User: The target is phosphinothricin acetyltransferase: MTEARESDLESIAEIYGHYVRHSLATFDEVAPPVDAWRHKLEDVRARGLPFLVVRDAGAVLGFAYAAPFRPKPAYRYTVEDTVYVAPGQGGRGIGRLLLTDVIRRSAEAGMNRMIAVITDVGDPASARLHRGLGFTEAGRLTAVGYKQDRWIDTVLLQRDLARDAR

The starting minibinder is: NNFYKNMSDEDLFTLGMIYFLDFREENGLEMKPKYSDEEYEQFEKFVKEKSKYLSDEQIEKGAKLVRDNGADFLKKLFGEEFWKKLENQ

This is the structural model for those sequences.
């Protein structure tokens, strides 16, 4: 597992684009192009936040990153995680490996809280992964998304990263 | 930071595997189905040098968990075709 590189961005865009087109895991409806991912990588890196990939024989099996939760300055110590495992690669420990290190590196970067924003689509895998890594439920937003002719809840989970290292 | 407080064995193992992958890359160590006792000793030293927040007890426990369970984890992570290529070298 390593920091993401420019050569990973096509694979990242394809993995994410799959979920945009074939799932309710994201509220995006148009897959972002590689240039959007390049800007994301540059911004995350400039902030000293993690953007990580797991590879097998050159193939990207998953990616994860932390980014600002919201743009207002008072949120500057709160990040949101993003974790995606390549389609068909679930149940191999990839998500736990990625999220553990995103949490670790975000805590080491001085972040105070990490937020997970999870669509409630009947598959508990993302919520189970986050709860297993110390996230707790912060709230539920009822029927806030609309995709594929369905109203979709968002579950908000959070984890304490607090800067007390003692 | 609170990441390092109250870590379970599973958390220590997962973090240990993260450090092990870093150790392998930094030392030019190829992915192998089995590593020597000396390589695991070098790994533990690497963690002690890199970690700012882990106690010696946490490092020793994590290194043992990696030594005892790491091969099975990597086998699951990378799949059988990857390991077949390595075994045929």
């Amino acid at each position: 597992m390593t920091e993401a590189r420019e050569s990973d961005l096509e694979s990242i865009a394809e993995i994410y684009g799959h979920y945009v087109r074939h799932s309710l895991a994201t509220f995006d409806e148009v897959a972002p192009p590689v240039d959007a991912w390049r800007h994301k990588l540059e911004d995350v890196r400039a902030r000293g936040l993690p953007f990580l990939v797991v590879r097998d024989a050159g193939a990207v099996l998953g990616f994860a990153y932390a980014a600002p939760f919201r743009p207002k300055p008072a949120y500057r110590y709160t990040v949101e995680d993003t974790v995606y495992v390549a389609p068909g690669q679930g149940g191999r420990g990839i998500g736990r490996l990625l999220l553990t290190d995103v949490i670790r590196r975000s805590a080491e970067a001085g972040m105070n809280r990490m937020i997970a924003v999870i669509t409630d689509v009947g598959d508990p895998a993302s919520a189970r992964l986050h709860r297993g890594l110390g996230f707790t439920e912060a709230g539920r937003l009822t029927a806030v998304g609309y995709k594929q002719d369905r109203w979709i809840d968002t579950v908000l989970l959070q984890r304490d990263l607090a800067r007390d290292a003692r | 930071n609170n990441f390092y407080k109250n870590m379970s064995d599973e958390d220590l193992f997962t973090l240990g595997m993260i450090y092990f992958l870093d150790f392998r890359e930094e030392n030019g160590l190829e992915m192998k189905p089995k590593y020597s006792d000396e390589e695991y000793e070098q790994f533990e030293k690497f963690v002690k040098e890199k970690s700012k927040y882990l106690s010696d007890e946490q490092i020793e426990k994590g290194a043992k968990l990696v030594r005892d369970n790491g091969a099975d984890f990597l086998k699951k992570l990378f799949g059988e075709e990857f390991w077949k290529k390595l075994e045929n070298q």

Every structure and outcome here is computed, with no binding measurements behind it. Do the binder swaps Y4D and Y53K weaken or strengthen the association?

Expert: They are predicted to weaken it greatly. Both tyrosines rest against target Glu108, and binder Tyr4 also hydrogen-bonds to it and touches target Arg104. The variant has no reliable pose, perhaps because both rings are gone. The starting design remains the incumbent, the best so far.

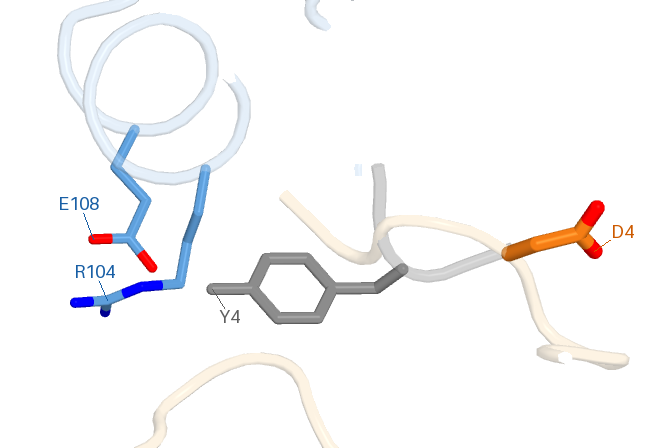
Y4D overlaid on the earlier pose near target Arg104 and Glu108, with the old side chain gray, the new orange and target residues blue. Each close-up shows one of several predicted models, with close polar atoms joined by dashes; only those that persist from model to model count as bonds in the text.

User: If we introduce L21R and F73R, should we expect improvement?

Expert: No, expect a steep decline. Binder Phe73 lies against target Leu97, while binder Leu21 grazes that leucine and target Met1. The arginine design finds no convincing placement, suggesting that charge suits this greasy patch poorly.

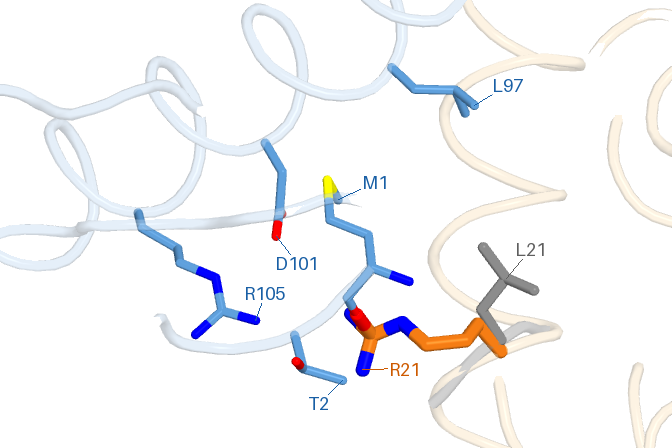
L21R near target Met1, Leu97 and Asp101.

User: Give a verdict on I18V: tighter, looser or the same?

Expert: Much looser, as modelled. Binder Ile18, on helix 1, nestles among target Met1, Leu97, Thr100 and Asp101. Valine, one carbon smaller, may underfill that space, and no dependable pose emerges.

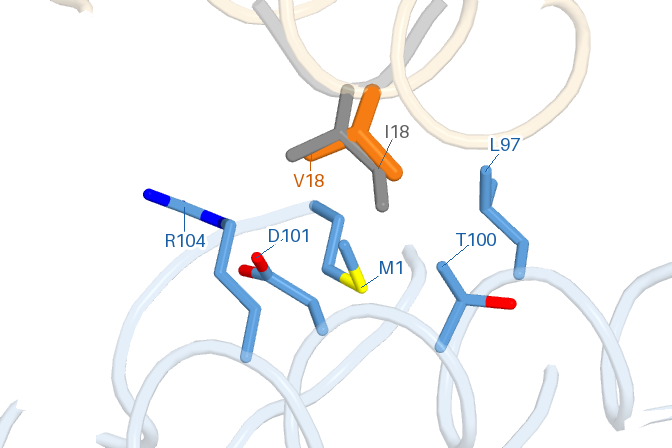
I18V among target Met1, Leu97, Thr100 and Asp101.

User: Do E10D and F82R make the binder less effective?

Expert: No, it is predicted to be more effective, and becomes the incumbent. Binder Phe82 only brushes target Asp56, whereas arginine forms a salt bridge there from helix 4. That plausibly outweighs losing the bridge to target Arg96 when binder Glu10 shortens to aspartate.

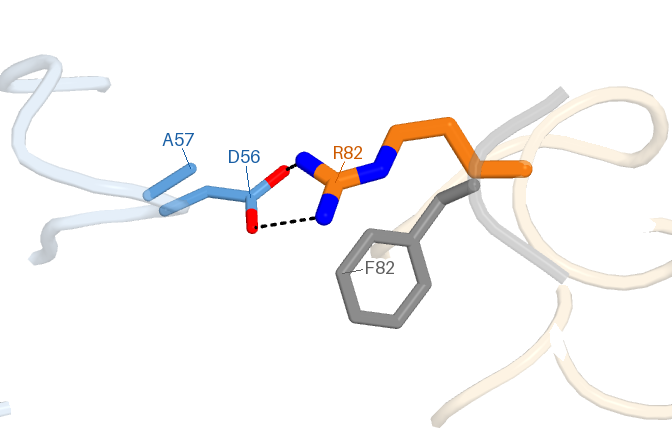
F82R near target Asp56 and Ala57, with the old binder overlaid on the new pose.

User: Do N2D and I18S make it stick better?

Expert: No, predicted binding is far worse. Binder Asn2 hydrogen-bonds to target Asp160, which could repel an aspartate, and serine lacks the hydrophobic bulk of binder Ile18. Either swap could explain why the pose becomes uncertain.

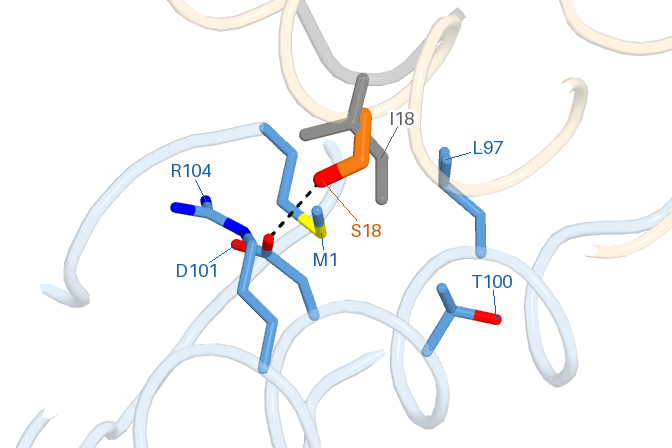
I18S near target Met1, Leu97 and Thr100.

User: Do E49K and L77I weaken or strengthen the association?

Expert: They strengthen it in the prediction, and both carry forward. Binder position 49 has no lasting target contact in either form, and both leucine and isoleucine at 77 meet target Ile94. The contacts leave the gain unexplained.

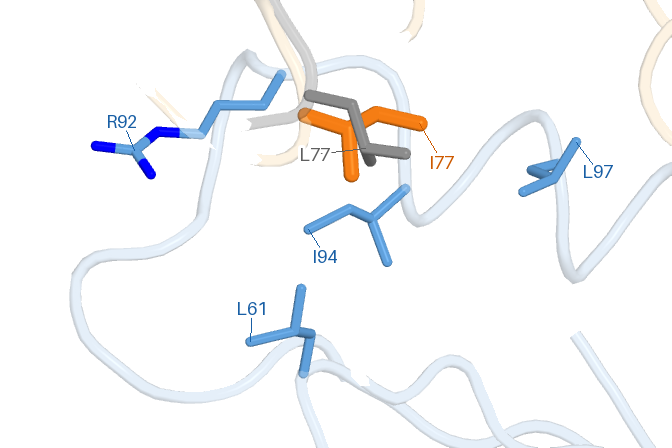
L77I beside target Arg92, Ile94 and Leu97.

User: Should we expect improvement from F3Y and E25N?

Expert: No, expect a large decline. Binder Phe3 sits against target Thr100, Ile103 and Arg104. Tyrosine keeps only Ile103 and adds target Arg159, while binder Asn2 loses target Asp160. The hydroxyl may displace the binder's opening loop. Binder position 25 makes only glancing contacts either way.

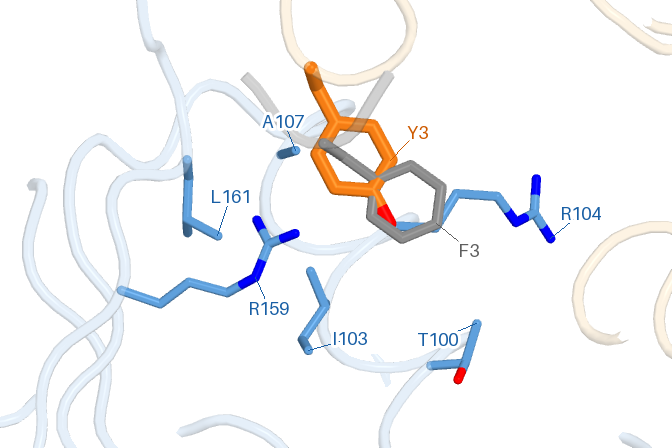
F3Y among target Thr100, Ile103, Arg104 and Arg159.

User: What is the verdict on F3Y with I18V?

Expert: Far looser, by prediction. Binder Tyr3 leaves the phenylalanine's site for target Arg159, and binder Val18 loses target Leu97. New contacts along helix 1 apparently cannot compensate.

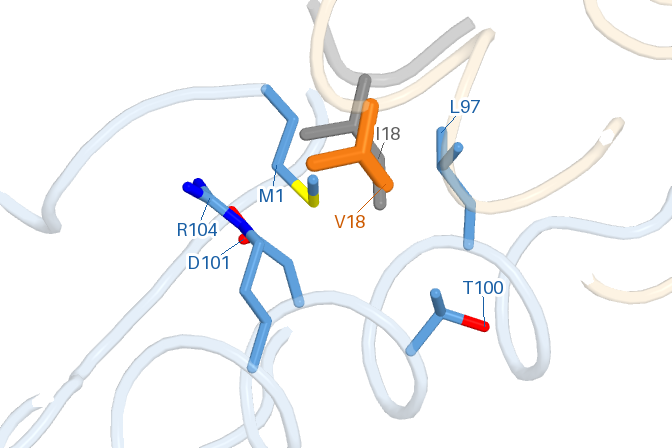
I18V near target Met1, Leu97 and Asp101.

User: Do N1S and R82T render the binder less effective?

Expert: Yes, less effective as modelled. Binder position 1 trades contact with target Ala107 for a hydrogen bond to the backbone of target Leu161. Binder Thr82 cannot keep the salt bridge to target Asp56, a likely cost.

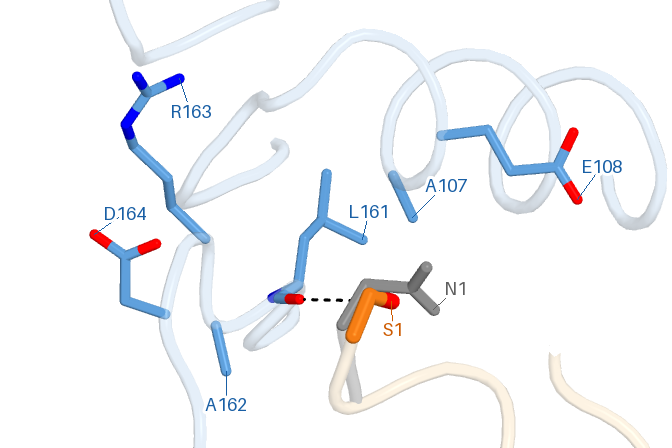
N1S near target Ala107 and Leu161.

User: Does I18V alone make the current incumbent stick better?

Expert: No, computed binding is worse. Valine retains target Met1, Thr100 and Asp101 but loses Leu97, and binder Asn2 loses its backbone hydrogen bond to target Leu161. Isoleucine's extra reach seems to matter here too.

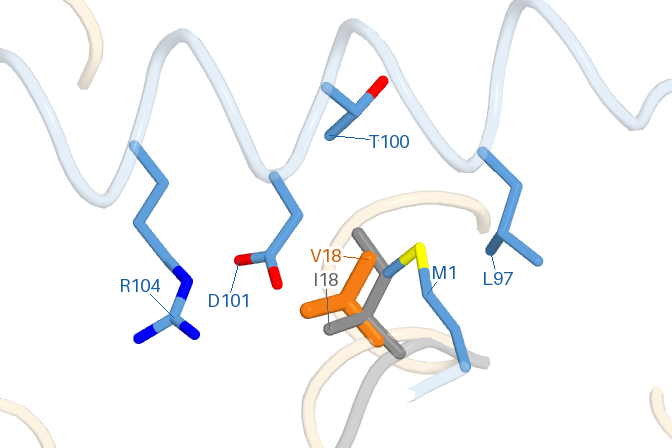
I18V beside target Leu97, Thr100 and Asp101.

User: Does F78I weaken or strengthen the association?

Expert: It is predicted to strengthen it, and joins the incumbent. Either side chain, on helix 3, touches target Asp56. The gains lie elsewhere: binder Tyr19 hydrogen-bonds to target Arg104, and binder Leu21 and Glu25 settle against target Met1 and Thr2, respectively. The smaller residue may let helix 1 seat better.

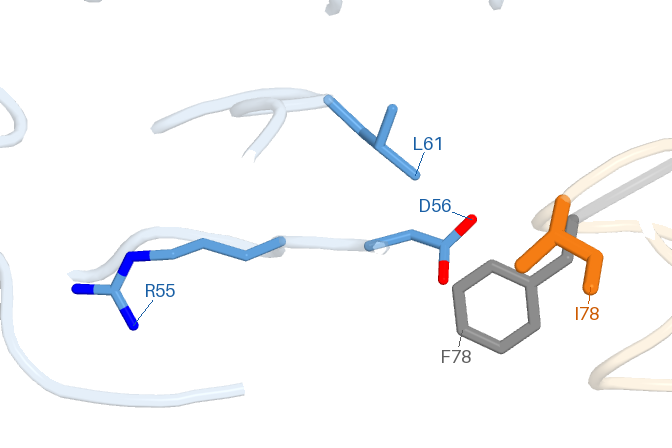
F78I near target Arg55, Asp56 and Leu61.

User: If we introduce N2Y and Y19E, should the binder improve?

Expert: No, expect a sharp decline. Binder Tyr2 gains a hydrogen bond to target Arg163 but gives up those to Asp160 and Leu161. Binder Glu19 turns the hydrogen bond with target Arg104 into a salt bridge, yet binder Glu25 loses its bridge to target Arg55. The losses appear to dominate.

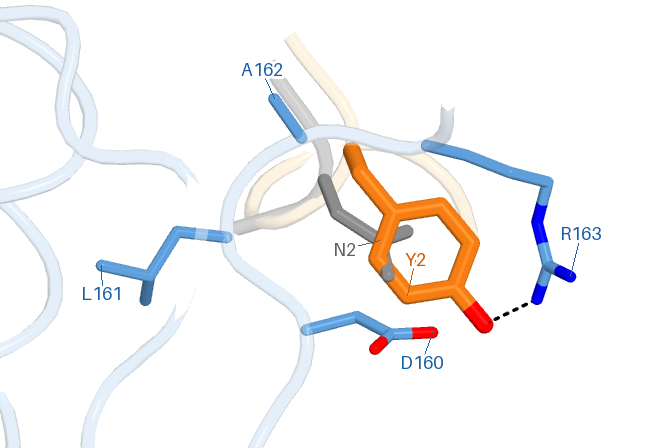
N2Y beside target Asp160, Leu161 and Arg163.

User: Are K76E and I77L together tighter, looser or the same?

Expert: Looser, in the prediction. Binder positions 76 and 77 still meet target Arg92 and Ile94, respectively, and the glutamate gains no salt bridge. Binder Leu21 loses target Met1, but the local contacts offer little explanation.

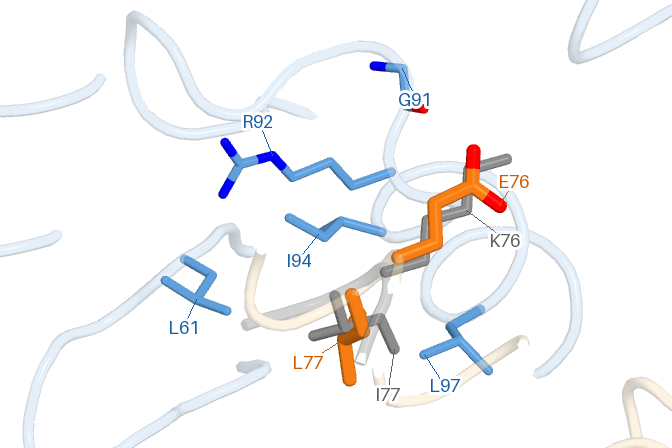
K76E and I77L near target Arg92 and Ile94.

User: Does R82Y render the binder less effective?

Expert: Yes, predicted binding falls greatly. Tyrosine merely skims target Asp56, losing the salt bridge, and helix 1 loses contacts with target Met1, Arg55 and Arg104. This lone swap supports the value of positive charge at binder position 82.

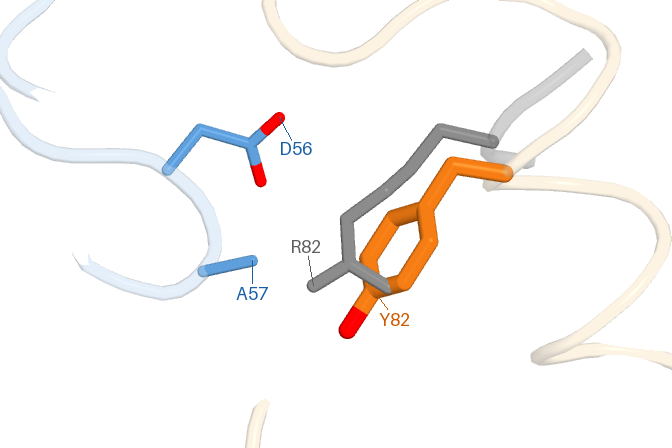
R82Y beside target Asp56 and Ala57.

User: Do N1S and F3Y help it stick?

Expert: No, modelled binding is much worse. Binder Ser1 loses target Ala107, binder Tyr3 exchanges target Thr100 for Arg159, and binder Asn2 loses both its hydrogen bonds. Tyr3 again accompanies a disturbed loop, though it has not appeared alone.

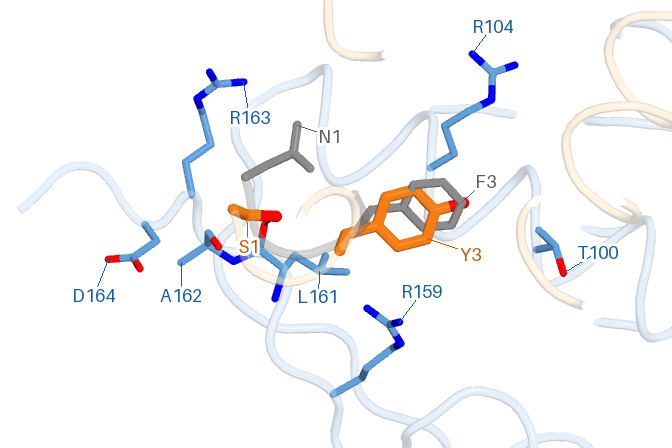
N1S and F3Y near target Thr100, Arg159 and Leu161.

User: Does T14D weaken or strengthen the association?

Expert: It is expected to weaken it severely. Binder Thr14 hydrogen-bonds to target Arg96 and touches target Thr100. Aspartate makes a salt bridge with Arg96 but loses Thr100, and the opening loop sheds contacts. Fit seems to outweigh charge pairing here.

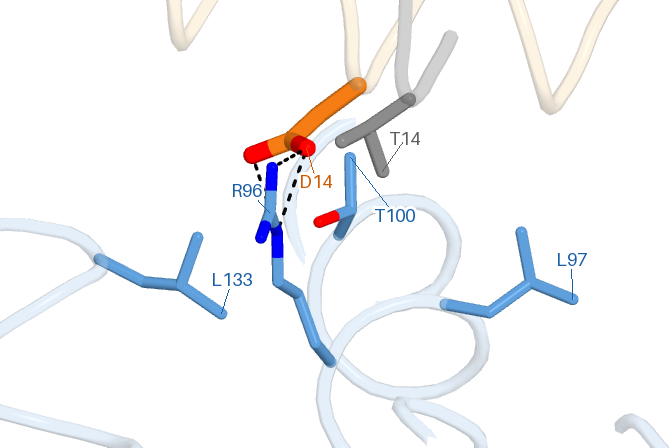
T14D near target Arg96 and Thr100.

User: Should I18A with R82F improve the binder?

Expert: No, expect a major decline. Of isoleucine's partners, binder Ala18 keeps only target Asp101, while binder Phe82 makes no persistent contact. Losing both hydrophobic packing and the bridge to target Asp56 probably explains it.

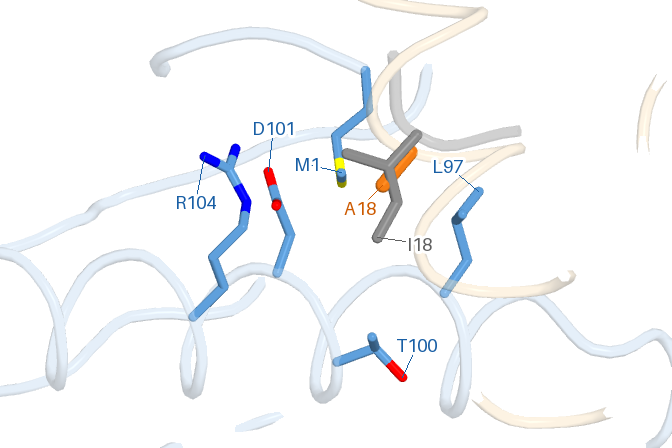
I18A among target Met1, Leu97 and Asp101.

User: Give a verdict on G79E: tighter, looser or the same?

Expert: Much looser, as computed. Binder Gly79, in a loop, grazes target Arg92. Glutamate finds no stable partner, and binder Asn1 and Asn2 lose target Ala107 and Asp160. Glycine may permit a turn that glutamate strains.

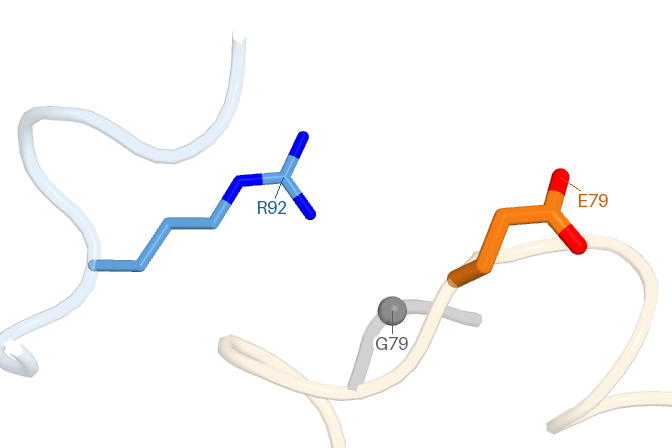
G79E near target Arg92.

User: Which design is best overall?

Expert: The incumbent carrying E10D, E49K, L77I, F78I and F82R, which is predicted to bind far better than the start and has a confidently modelled interface: NNFYKNMSDDDLFTLGMIYFLDFREENGLEMKPKYSDEEYEQFEKFVKKKSKYLSDEQIEKGAKLVRDNGADFLKKIIGEERWKKLENQ

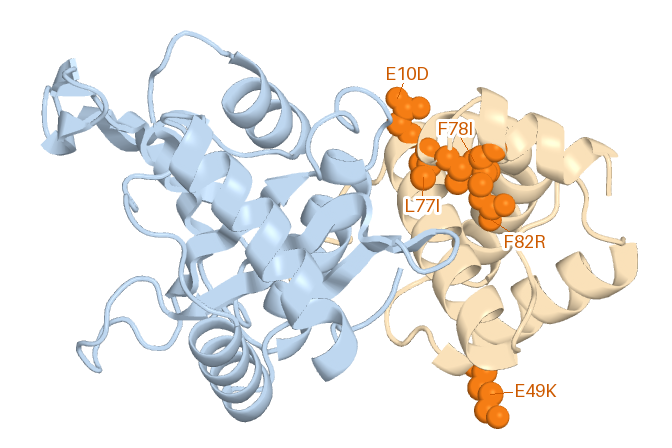
The final complex, with the target pale blue, the binder pale orange and side chains changed from the start as orange spheres.

User: What does this target want from a binder?

Expert: The predictions favor hydrophobic side chains around target Met1, Ile94 and Leu97, supplied by binder Ile18, Leu21, Phe73 and Ile77. Beside target Asp56, they prefer isoleucine to phenylalanine at binder position 78, and a salt-bridging arginine at 82.

They also favor an intact opening loop, with binder Asn2 hydrogen-bonding to target Asp160 and Leu161, binder Phe3 against target Thr100, Ile103 and Arg104, and binder Tyr4 reaching target Glu108. Along helix 1, the best design pairs polar residues with arginines: binder Asp11 and Thr14 with target Arg96, binder Tyr19 with target Arg104, and binder Glu25 with target Arg5 and Arg55.

In the binder, single swaps argue against shrinking Ile18, replacing Arg82 with tyrosine, or making Thr14 or Gly79 acidic. Paired swaps also caution against tyrosine at 3 and arginines at 21 and 73. A new salt bridge is not expected to help when it costs the surrounding fit.